# A minibinder against the oxetanocin A resistance protein

The starting design is an 88-residue helical minibinder. Its fourth helix lies along the oxetanocin A resistance protein from Rhodobacterales, while its second helix meets that target's C-terminal tail.

Target sequence: MIPSLEEDCSRCAALCCLSLAFDRGEDFAFDKPAGTPCPNLRGHACGIHDRLRPEGFAGCVRYSCGGAGQRVVQEIFAGQSWRDDPALVAPMMEAFRGMRAVQDCLALLSAAAGLPLEHRDRETLDQLTATLMPEALDFDAVRFFPGSDREAEIGSFVKSLRRYVRR

Starting binder: MNAEELYEIIRKDKELSEFFKENFGLDIEDVSPEKVMAILQKYKGENYGEGLENLSEEAKAIGNFLAYLIIKLAENKSRYRNSFSFFF

Here is the predicted structure of the unmutated complex.
């Protein structure tokens, strides 16, 4: 089963609300450093979710982790949360950053799967997608994924699909 | 990606905006984000295989634009990923 590209915050530990830095302005009503839990958090849920835009949090309305949050919590940390164990803040943030890059690549590959790919390109797409599945990724694979040879390989593969674009 | 984010990506990139007009006959500035999303969501096919002979002209245009969009996103991934101040 290919992991979902949609966030499922019921299976996450509010990792975006922990990890995101806010710059006060049109998108966020106050400044917040990365790694400091948002003051609007109640447990693992946003206490103002139904009124984010009028409260000055348009940035949160537009944000999507692409499903990275639940993958980190469920796949890497066995359902644990930084709220129960503060020592997990740093490693969960590190994994969240890495998993966002994983999910970005998965989104590109998923979109490319809809193209009229020749059989060799389909095989390559399937092979690369398999490297991003839960059974293929541990904590180290996720945290070192940004800037990895695998991330670059996926980017290069997708760029090679330009030959399918008609002018 | 939501409709507003997609719209801004296309609008801010001249190559994407021009390709959008080539494929759909619409100036990006003349349509809403919701309209852009609706156009692209008409593309419902999976596993087209080799060739496009059995697709409507509309489906061919949508697939063509999506292919180009995917490549542009892959080329500029770090730029779009950093559109919000989310990490150190």
């Amino acid at each position: 089963m290919i992991p979902s590209l949609e966030e499922d915050c019921s299976r996450c530990a509010a990792l975006c609300c922990l990890s995101l830095a806010f710059d006060r302005g049109e998108d966020f009503a106050f400044d917040k450093p990365a790694g400091t839990p948002c003051p609007n958090l109640r447990g693992h849920a946003c206490g103002i979710h139904d009124r984010l835009r009028p409260e000055g949090f348009a940035g949160c309305v537009r944000y999507s982790c692409g499903g990275a949050g639940q993958r980190v919590v469920q796949e890497i940390f066995a359902g644990q949360s930084w709220r129960d164990d503060p020592a997990l803040v740093a490693p969960m943030m590190e994994a969240f950053r890495g998993m966002r890059a994983v999910q970005d690549c998965l989104a590109l590959l998923s979109a490319a799967a809809g193209l009229p790919l020749e059989h060799r390109d389909r095989e390559t797409l399937d092979q690369l997608t398999a490297t991003l599945m839960p059974e293929a990724l541990d904590f180290d694979a996720v945290r070192f994924f940004p800037g990895s040879d695998r991330e670059a390989e996926i980017g290069s593969f997708v760029k090679s699909l330009r030959r399918y674009v008609r002018r | 990606m939501n409709a507003e984010e997609l719209y801004e990506i296309i609008r801010k990139d001249k190559e994407l905006s021009e390709f959008f007009k080539e494929n759909f006959g619409l100036d990006i500035e003349d349509v809403s984000p919701e309209k852009v999303m609706a156009i692209l969501q008409k593309y419902k096919g999976e596993n087209y295989g080799e060739g496009l002979e059995n697709l409507s002209e509309e489906a061919k245009a949508i697939g063509n634009f999506l292919a180009y969009l995917i490549i542009k996103l892959a080329e500029n991934k770090s730029r779009y990923r950093n559109s919000f101040s989310f990490f150190f």

All structures here, and all gains, losses and ties in binding, are computed rather than measured. Each trial mutates the reference, meaning the best design so far. Mutated residues belong to the binder, and the partners they touch belong to the target.

## Helix 4 and the binder's C-terminus

In helix 4, Lys60 makes a backbone hydrogen bond to Arg166, and Ala67 rests against Leu115. How do K60R and A67S together affect binding?

Negatively, the prediction suggests. Ser67 still meets Leu115, but Arg60 has no steady partner. Either the lost bond or a polar hydroxyl beside leucine could be responsible.

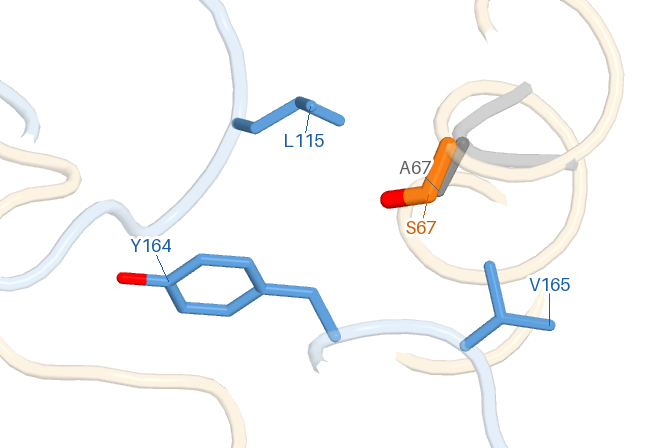
A67S near target Leu115, Tyr164 and Val165, with the old side chain gray, the new one orange and target residues blue. Each close-up shows one of several predicted models, with close polar atoms joined by dashes; the description keeps to bonds found in a majority of the models.

Phe86, late in helix 4, touches Leu20, Phe28 and Tyr63, while terminal Phe88 has no lasting contact. Are F86W and F88V likely to strengthen binding?

No, they are probably neutral. Neither new residue holds a contact, which suggests that Phe86's packing contributes little.

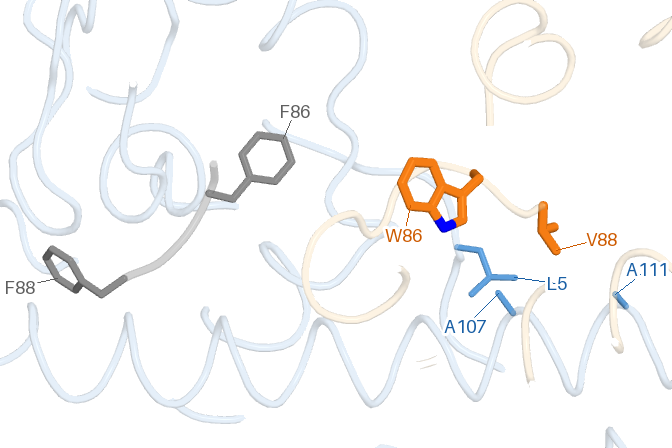
F86W and F88V, with the old binder laid onto the new pose and target Leu5, Ala107 and Ala111 drawn.

## The patch around the target's Arg162

Ile71 in helix 4 sits against Val158, Lys159, Leu161 and Arg162. Does I71L retain, exceed or fall short of the reference's binding?

It is predicted to fall short. Leu71 keeps only Lys159 and Arg162, and the pose shifts. Binder Asn2 gains a hydrogen bond, but binder Phe19, Tyr43 and Ala74 each lose a contact. Leucine branches farther from the backbone, which may fit poorly here.

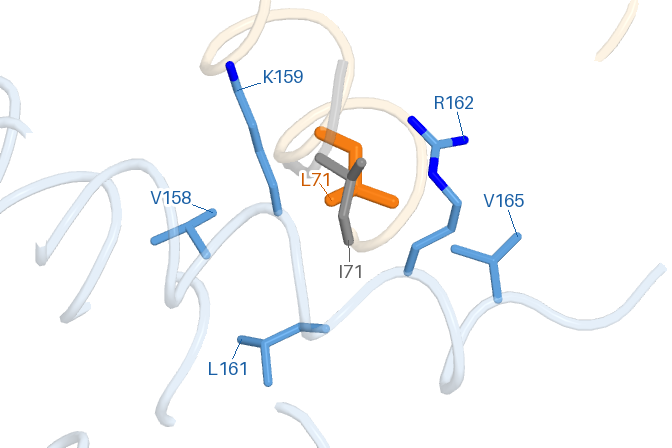
I71L among target Val158, Lys159, Leu161, Arg162 and Val165.

What is the impact of I71V, which shortens the isoleucine in that same patch?

Positive, most likely, and this variant becomes the reference. Val71 touches only Arg162, and binder Asn2 loses its bond to the target's Arg62 backbone. The contacts don't explain the gain, though a smaller side chain that still branches near the backbone may seat more easily.

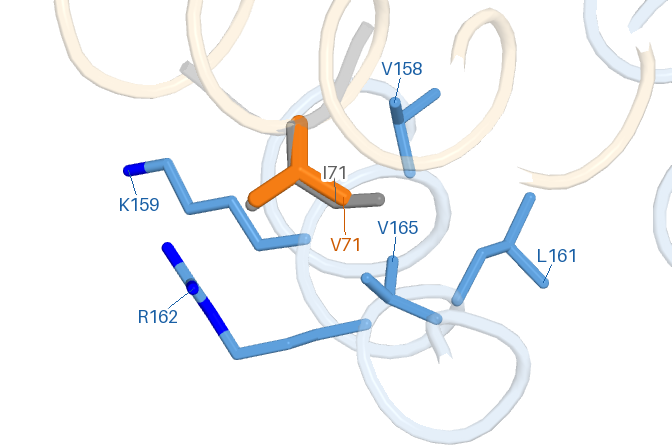
I71V among target Val158, Lys159, Leu161, Arg162 and Val165.

One helical turn along, Glu75 leans on Lys159 and forms a salt bridge with Arg162. Is E75K likely to strengthen binding?

No, it probably weakens it. Lys75 still reaches Lys159, but the bridge is gone. A positive charge beside two basic residues is the likely problem.

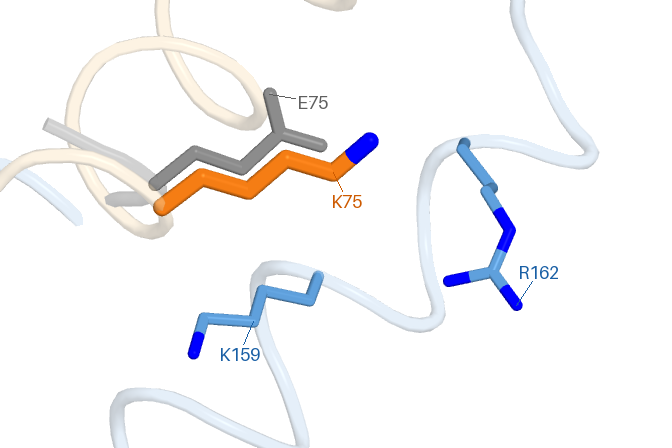
E75K beside target Lys159 and Arg162.

## Around the target's C-terminal tail

Glu4 in helix 1 pairs with Arg53, and Phe19 in helix 2 lies against Val165 and Arg167. With E4L and F19Y, does binding hold, rise or fall?

It falls in the prediction, and the pose moves. Leu4 has no partner, while Tyr19 keeps Val165 and trades Arg167 for a hydrogen bond to the Arg166 backbone. Either mutation could carry the cost.

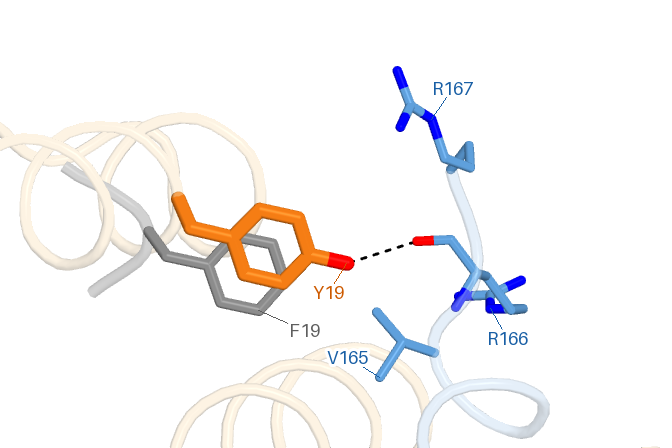
F19Y beside target Val165, Arg166 and Arg167.

Phe19 covers Val165 and Arg167, and Phe87 in helix 4 touches Leu20 and Tyr63 in this reference. What do F19E and F87Q do to binding?

Most likely they harm it. The pose shifts, Glu19 holds no contact, and Gln87 only grazes Ser19, Ala21 and Ala34. Losing aromatic packing at either site could explain this.

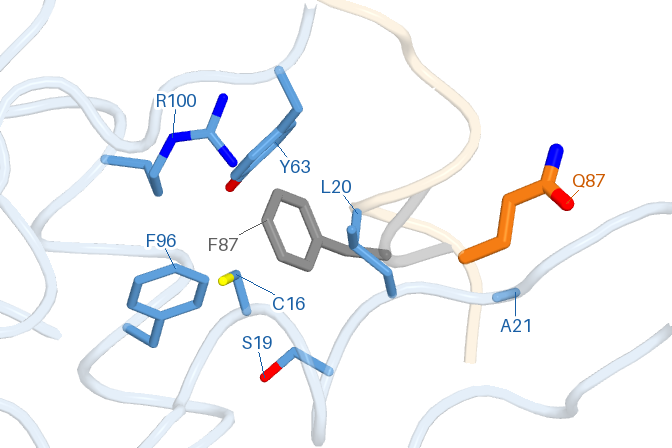
F87Q near target Ser19, Leu20, Ala21 and Tyr63.

Is F19A alone, which removes the ring lying on Val165 and Arg167, likely to strengthen binding?

No, it is predicted to weaken it greatly. Ala19 makes no steady contact. This trial isolates the position, and suggests that the ring's broad nonpolar face helps hold the target's tail.

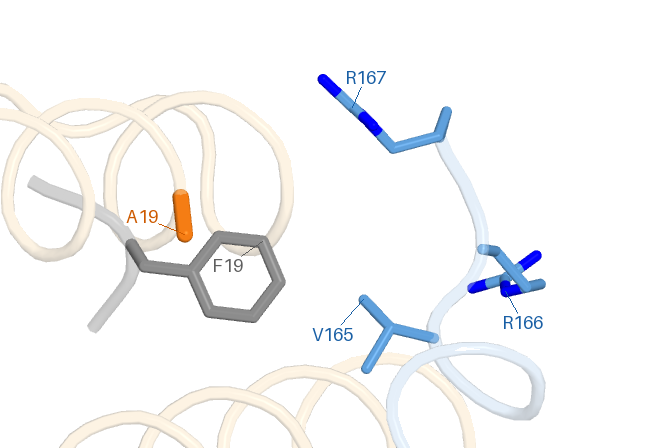
F19A beside target Val165, Arg166 and Arg167.

Asn64 in helix 4 nestles against Arg166 and hydrogen-bonds to its backbone. Does N64Q match, beat or trail the reference?

Its predicted binding trails far behind. Gln64 keeps those interactions, adds a bond to the Tyr164 backbone and touches Val165. The extra contacts don't account for the loss; perhaps the longer side chain makes them only under strain.

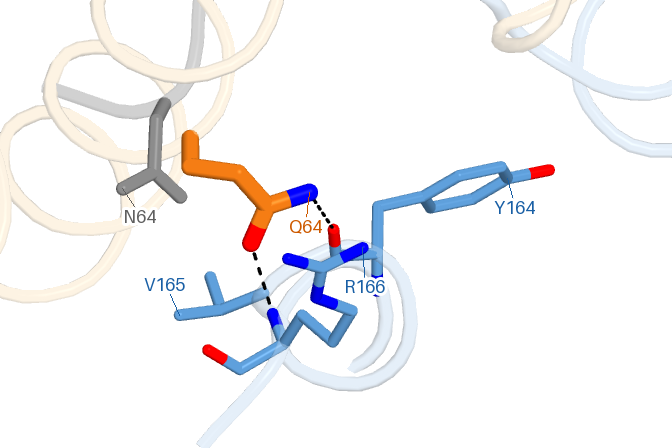
N64Q beside target Tyr164, Val165 and Arg166.

Also in helix 4, Gly63 just brushes Leu115, and Tyr68 rests on Val165. How would you describe the effect of G63F with Y68F?

Favorable, by the computation, and both are carried into the reference. The pose adjusts: Phe63 meets Pro116, Phe68 keeps Val165, and binder Val71 gains Lys159. Aromatic rings often stack well on proline, but neither mutation is tested alone, so neither can take the credit.

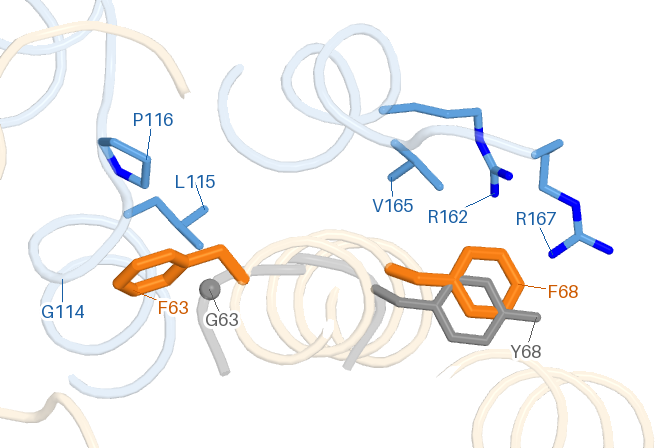
G63F and Y68F near target Leu115, Pro116 and Val165.

## Helix 3 and the following loop

Met37 in helix 3 has no regular contact with the target. Is M37W likely to tighten binding?

No, it is probably neutral. Trp37 also stays clear of the target. Binder Phe86 and Phe87 pick up target Phe28 and Tyr63, respectively, with no evident benefit.

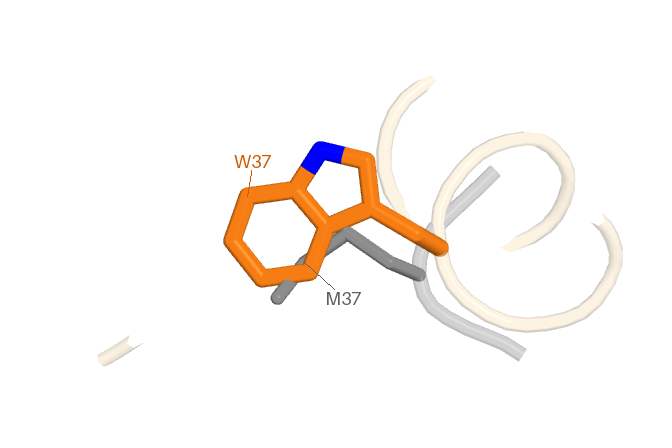
M37W, with no target residue close enough to draw.

Gly51, in the loop, likewise lacks a partner. Does G51P keep, raise or lower the reference's binding?

It is expected to keep it. Pro51 makes no steady contact either, and the loop apparently tolerates a stiffer backbone.

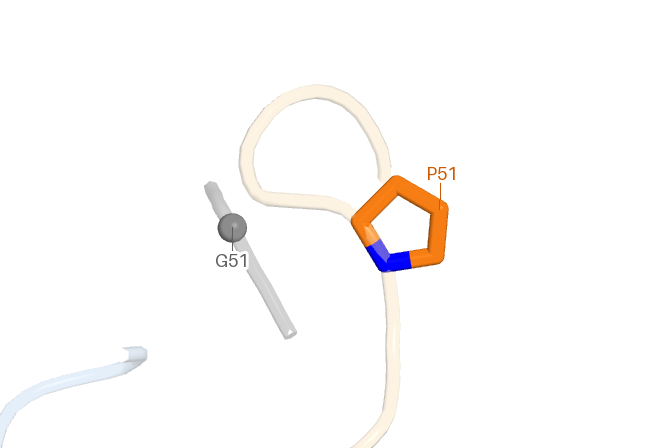
G51P, with the old binder laid onto the new pose and no target residue near enough to draw.

## The face of helix 4 and the chain ends

Phe63 lies on Pro116, and Val71 now meets Lys159, Leu161 and Arg162. What is the impact of F63V with V71I?

Negative, most likely. Val63 keeps Pro116, but Ile71 holds only Arg162, and new hydrogen bonds from binder Tyr43 and Asn82 don't compensate. This fits the earlier preference for valine at 71, although the lost ring may also matter.

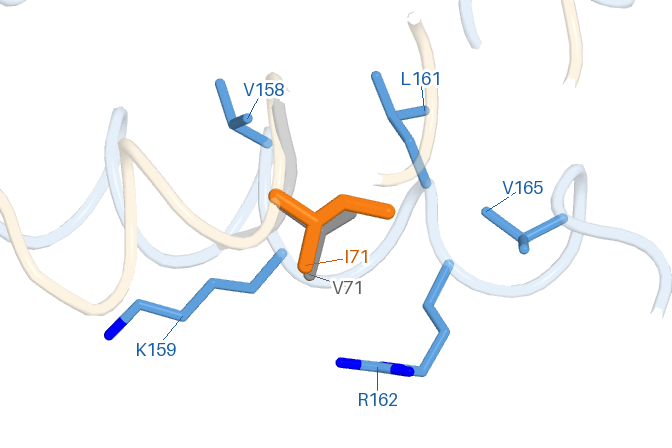
V71I among target Val158, Lys159, Leu161, Arg162 and Val165.

Is F88L, at the binder's unengaged last residue, likely to strengthen binding?

No, little change is predicted. Leu88 only skims Arg97, presumably too lightly to matter.

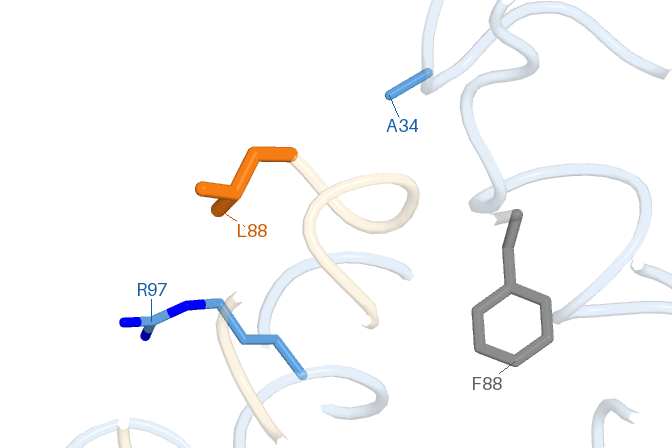
F88L near target Ala34 and Arg97.

Ile70 in helix 4 tucks against Ala111 and Leu115. Does I70K retain, exceed or fall short of the reference's binding?

It falls far short in the prediction. The variant cannot be placed on the target with confidence, so its contacts are unknown. Burying a charge in this nonpolar patch is probably costly.

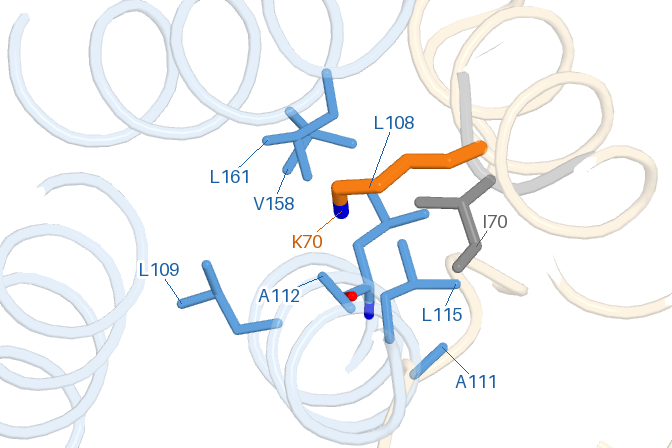
I70K laid onto the earlier design's pose, near target Leu108, Ala111, Leu115 and Val158.

Lys60 no longer holds a target contact, and Ala74 in helix 4 fits against Leu108 and Val158. How do K60F and A74L affect binding?

Very negatively, the model suggests. Phe60 reaches Arg166, Leu74 adds Gly155 and Lys159, and binder Leu52 and Ile70 gain contacts. However, binder Val71 and Glu75 both lose Lys159. Leucine may crowd a space suited to alanine, but Phe60 cannot be ruled out.

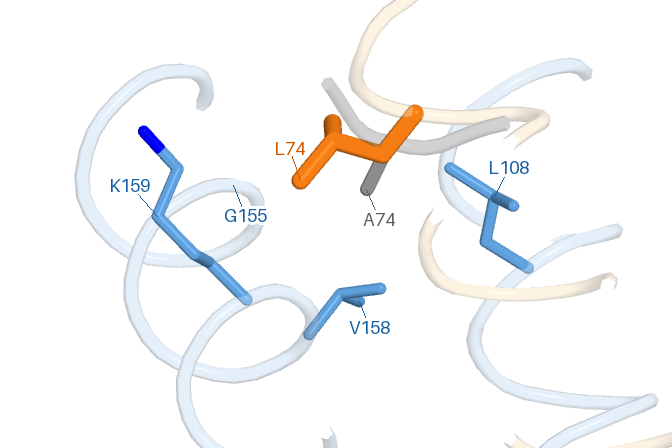
A74L among target Leu108, Gly155, Val158 and Lys159.

Asn2, in the N-terminal loop, has no stable partner in this reference. Is N2P likely to improve binding?

No, probably neutral. Pro2 finds no partner either, so this end seems to matter little.

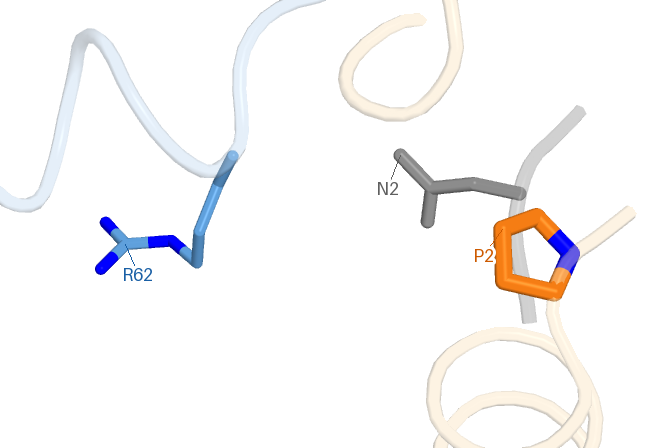
N2P near target Arg62.

Ser85, late in helix 4, makes no lasting contact. Does S85E match, beat or trail the reference?

Its predicted binding is about the same. Glu85 only glances off Arg97, so the opposite charges apparently gain little from each other.

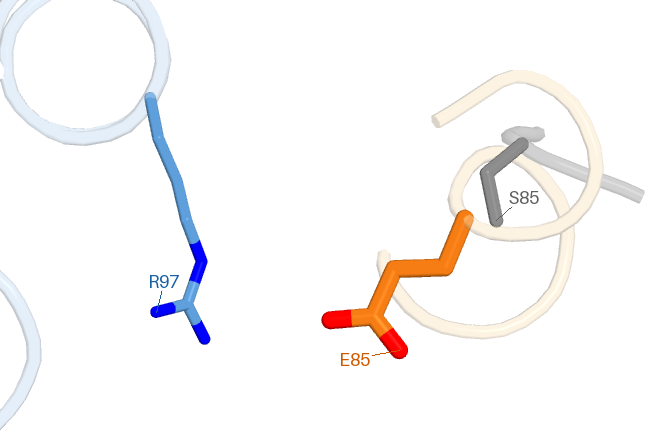
S85E near target Arg97.

## The whole interface

The best design carries G63F, Y68F and I71V. It is predicted to bind far better than the start, with a confidently modelled interface.

Final binder: MNAEELYEIIRKDKELSEFFKENFGLDIEDVSPEKVMAILQKYKGENYGEGLENLSEEAKAIFNFLAFLIVKLAENKSRYRNSFSFFF

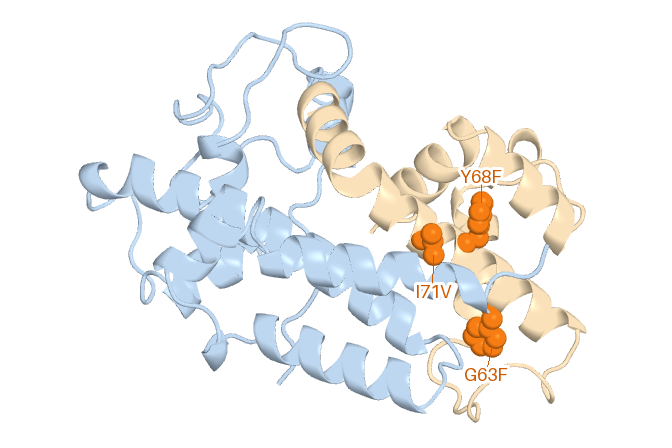
The final complex, with the target pale blue, the binder pale orange and side chains that differ from the start as orange spheres.

What does this target want from a binder? The predictions favor a closely fitted nonpolar face on helix 4: Ile70 against target Ala111 and Leu115, compact Val71 by Leu161 and Arg162, and probably small residues at 67 and 74. They favor binder Phe19 over target Val165 and Arg167 and, as a pair, Phe63 on Pro116 and Phe68 on Val165.

Among polar contacts, they favor the short amide of binder Asn64 at the Arg166 backbone and acidic Glu75 opposite Arg162. Binder Lys77 and Arg81 also form modelled salt bridges with target Glu151 and Asp104, respectively, though no trial tests them.

The changes to avoid are lysine at 70 or 75, leucine at 71, glutamine at 64 and losing the ring at 19. Positions 2, 37, 51, 85, 86 and 88 tolerate the substitutions tried, and extra contacts alone do not promise better predicted binding.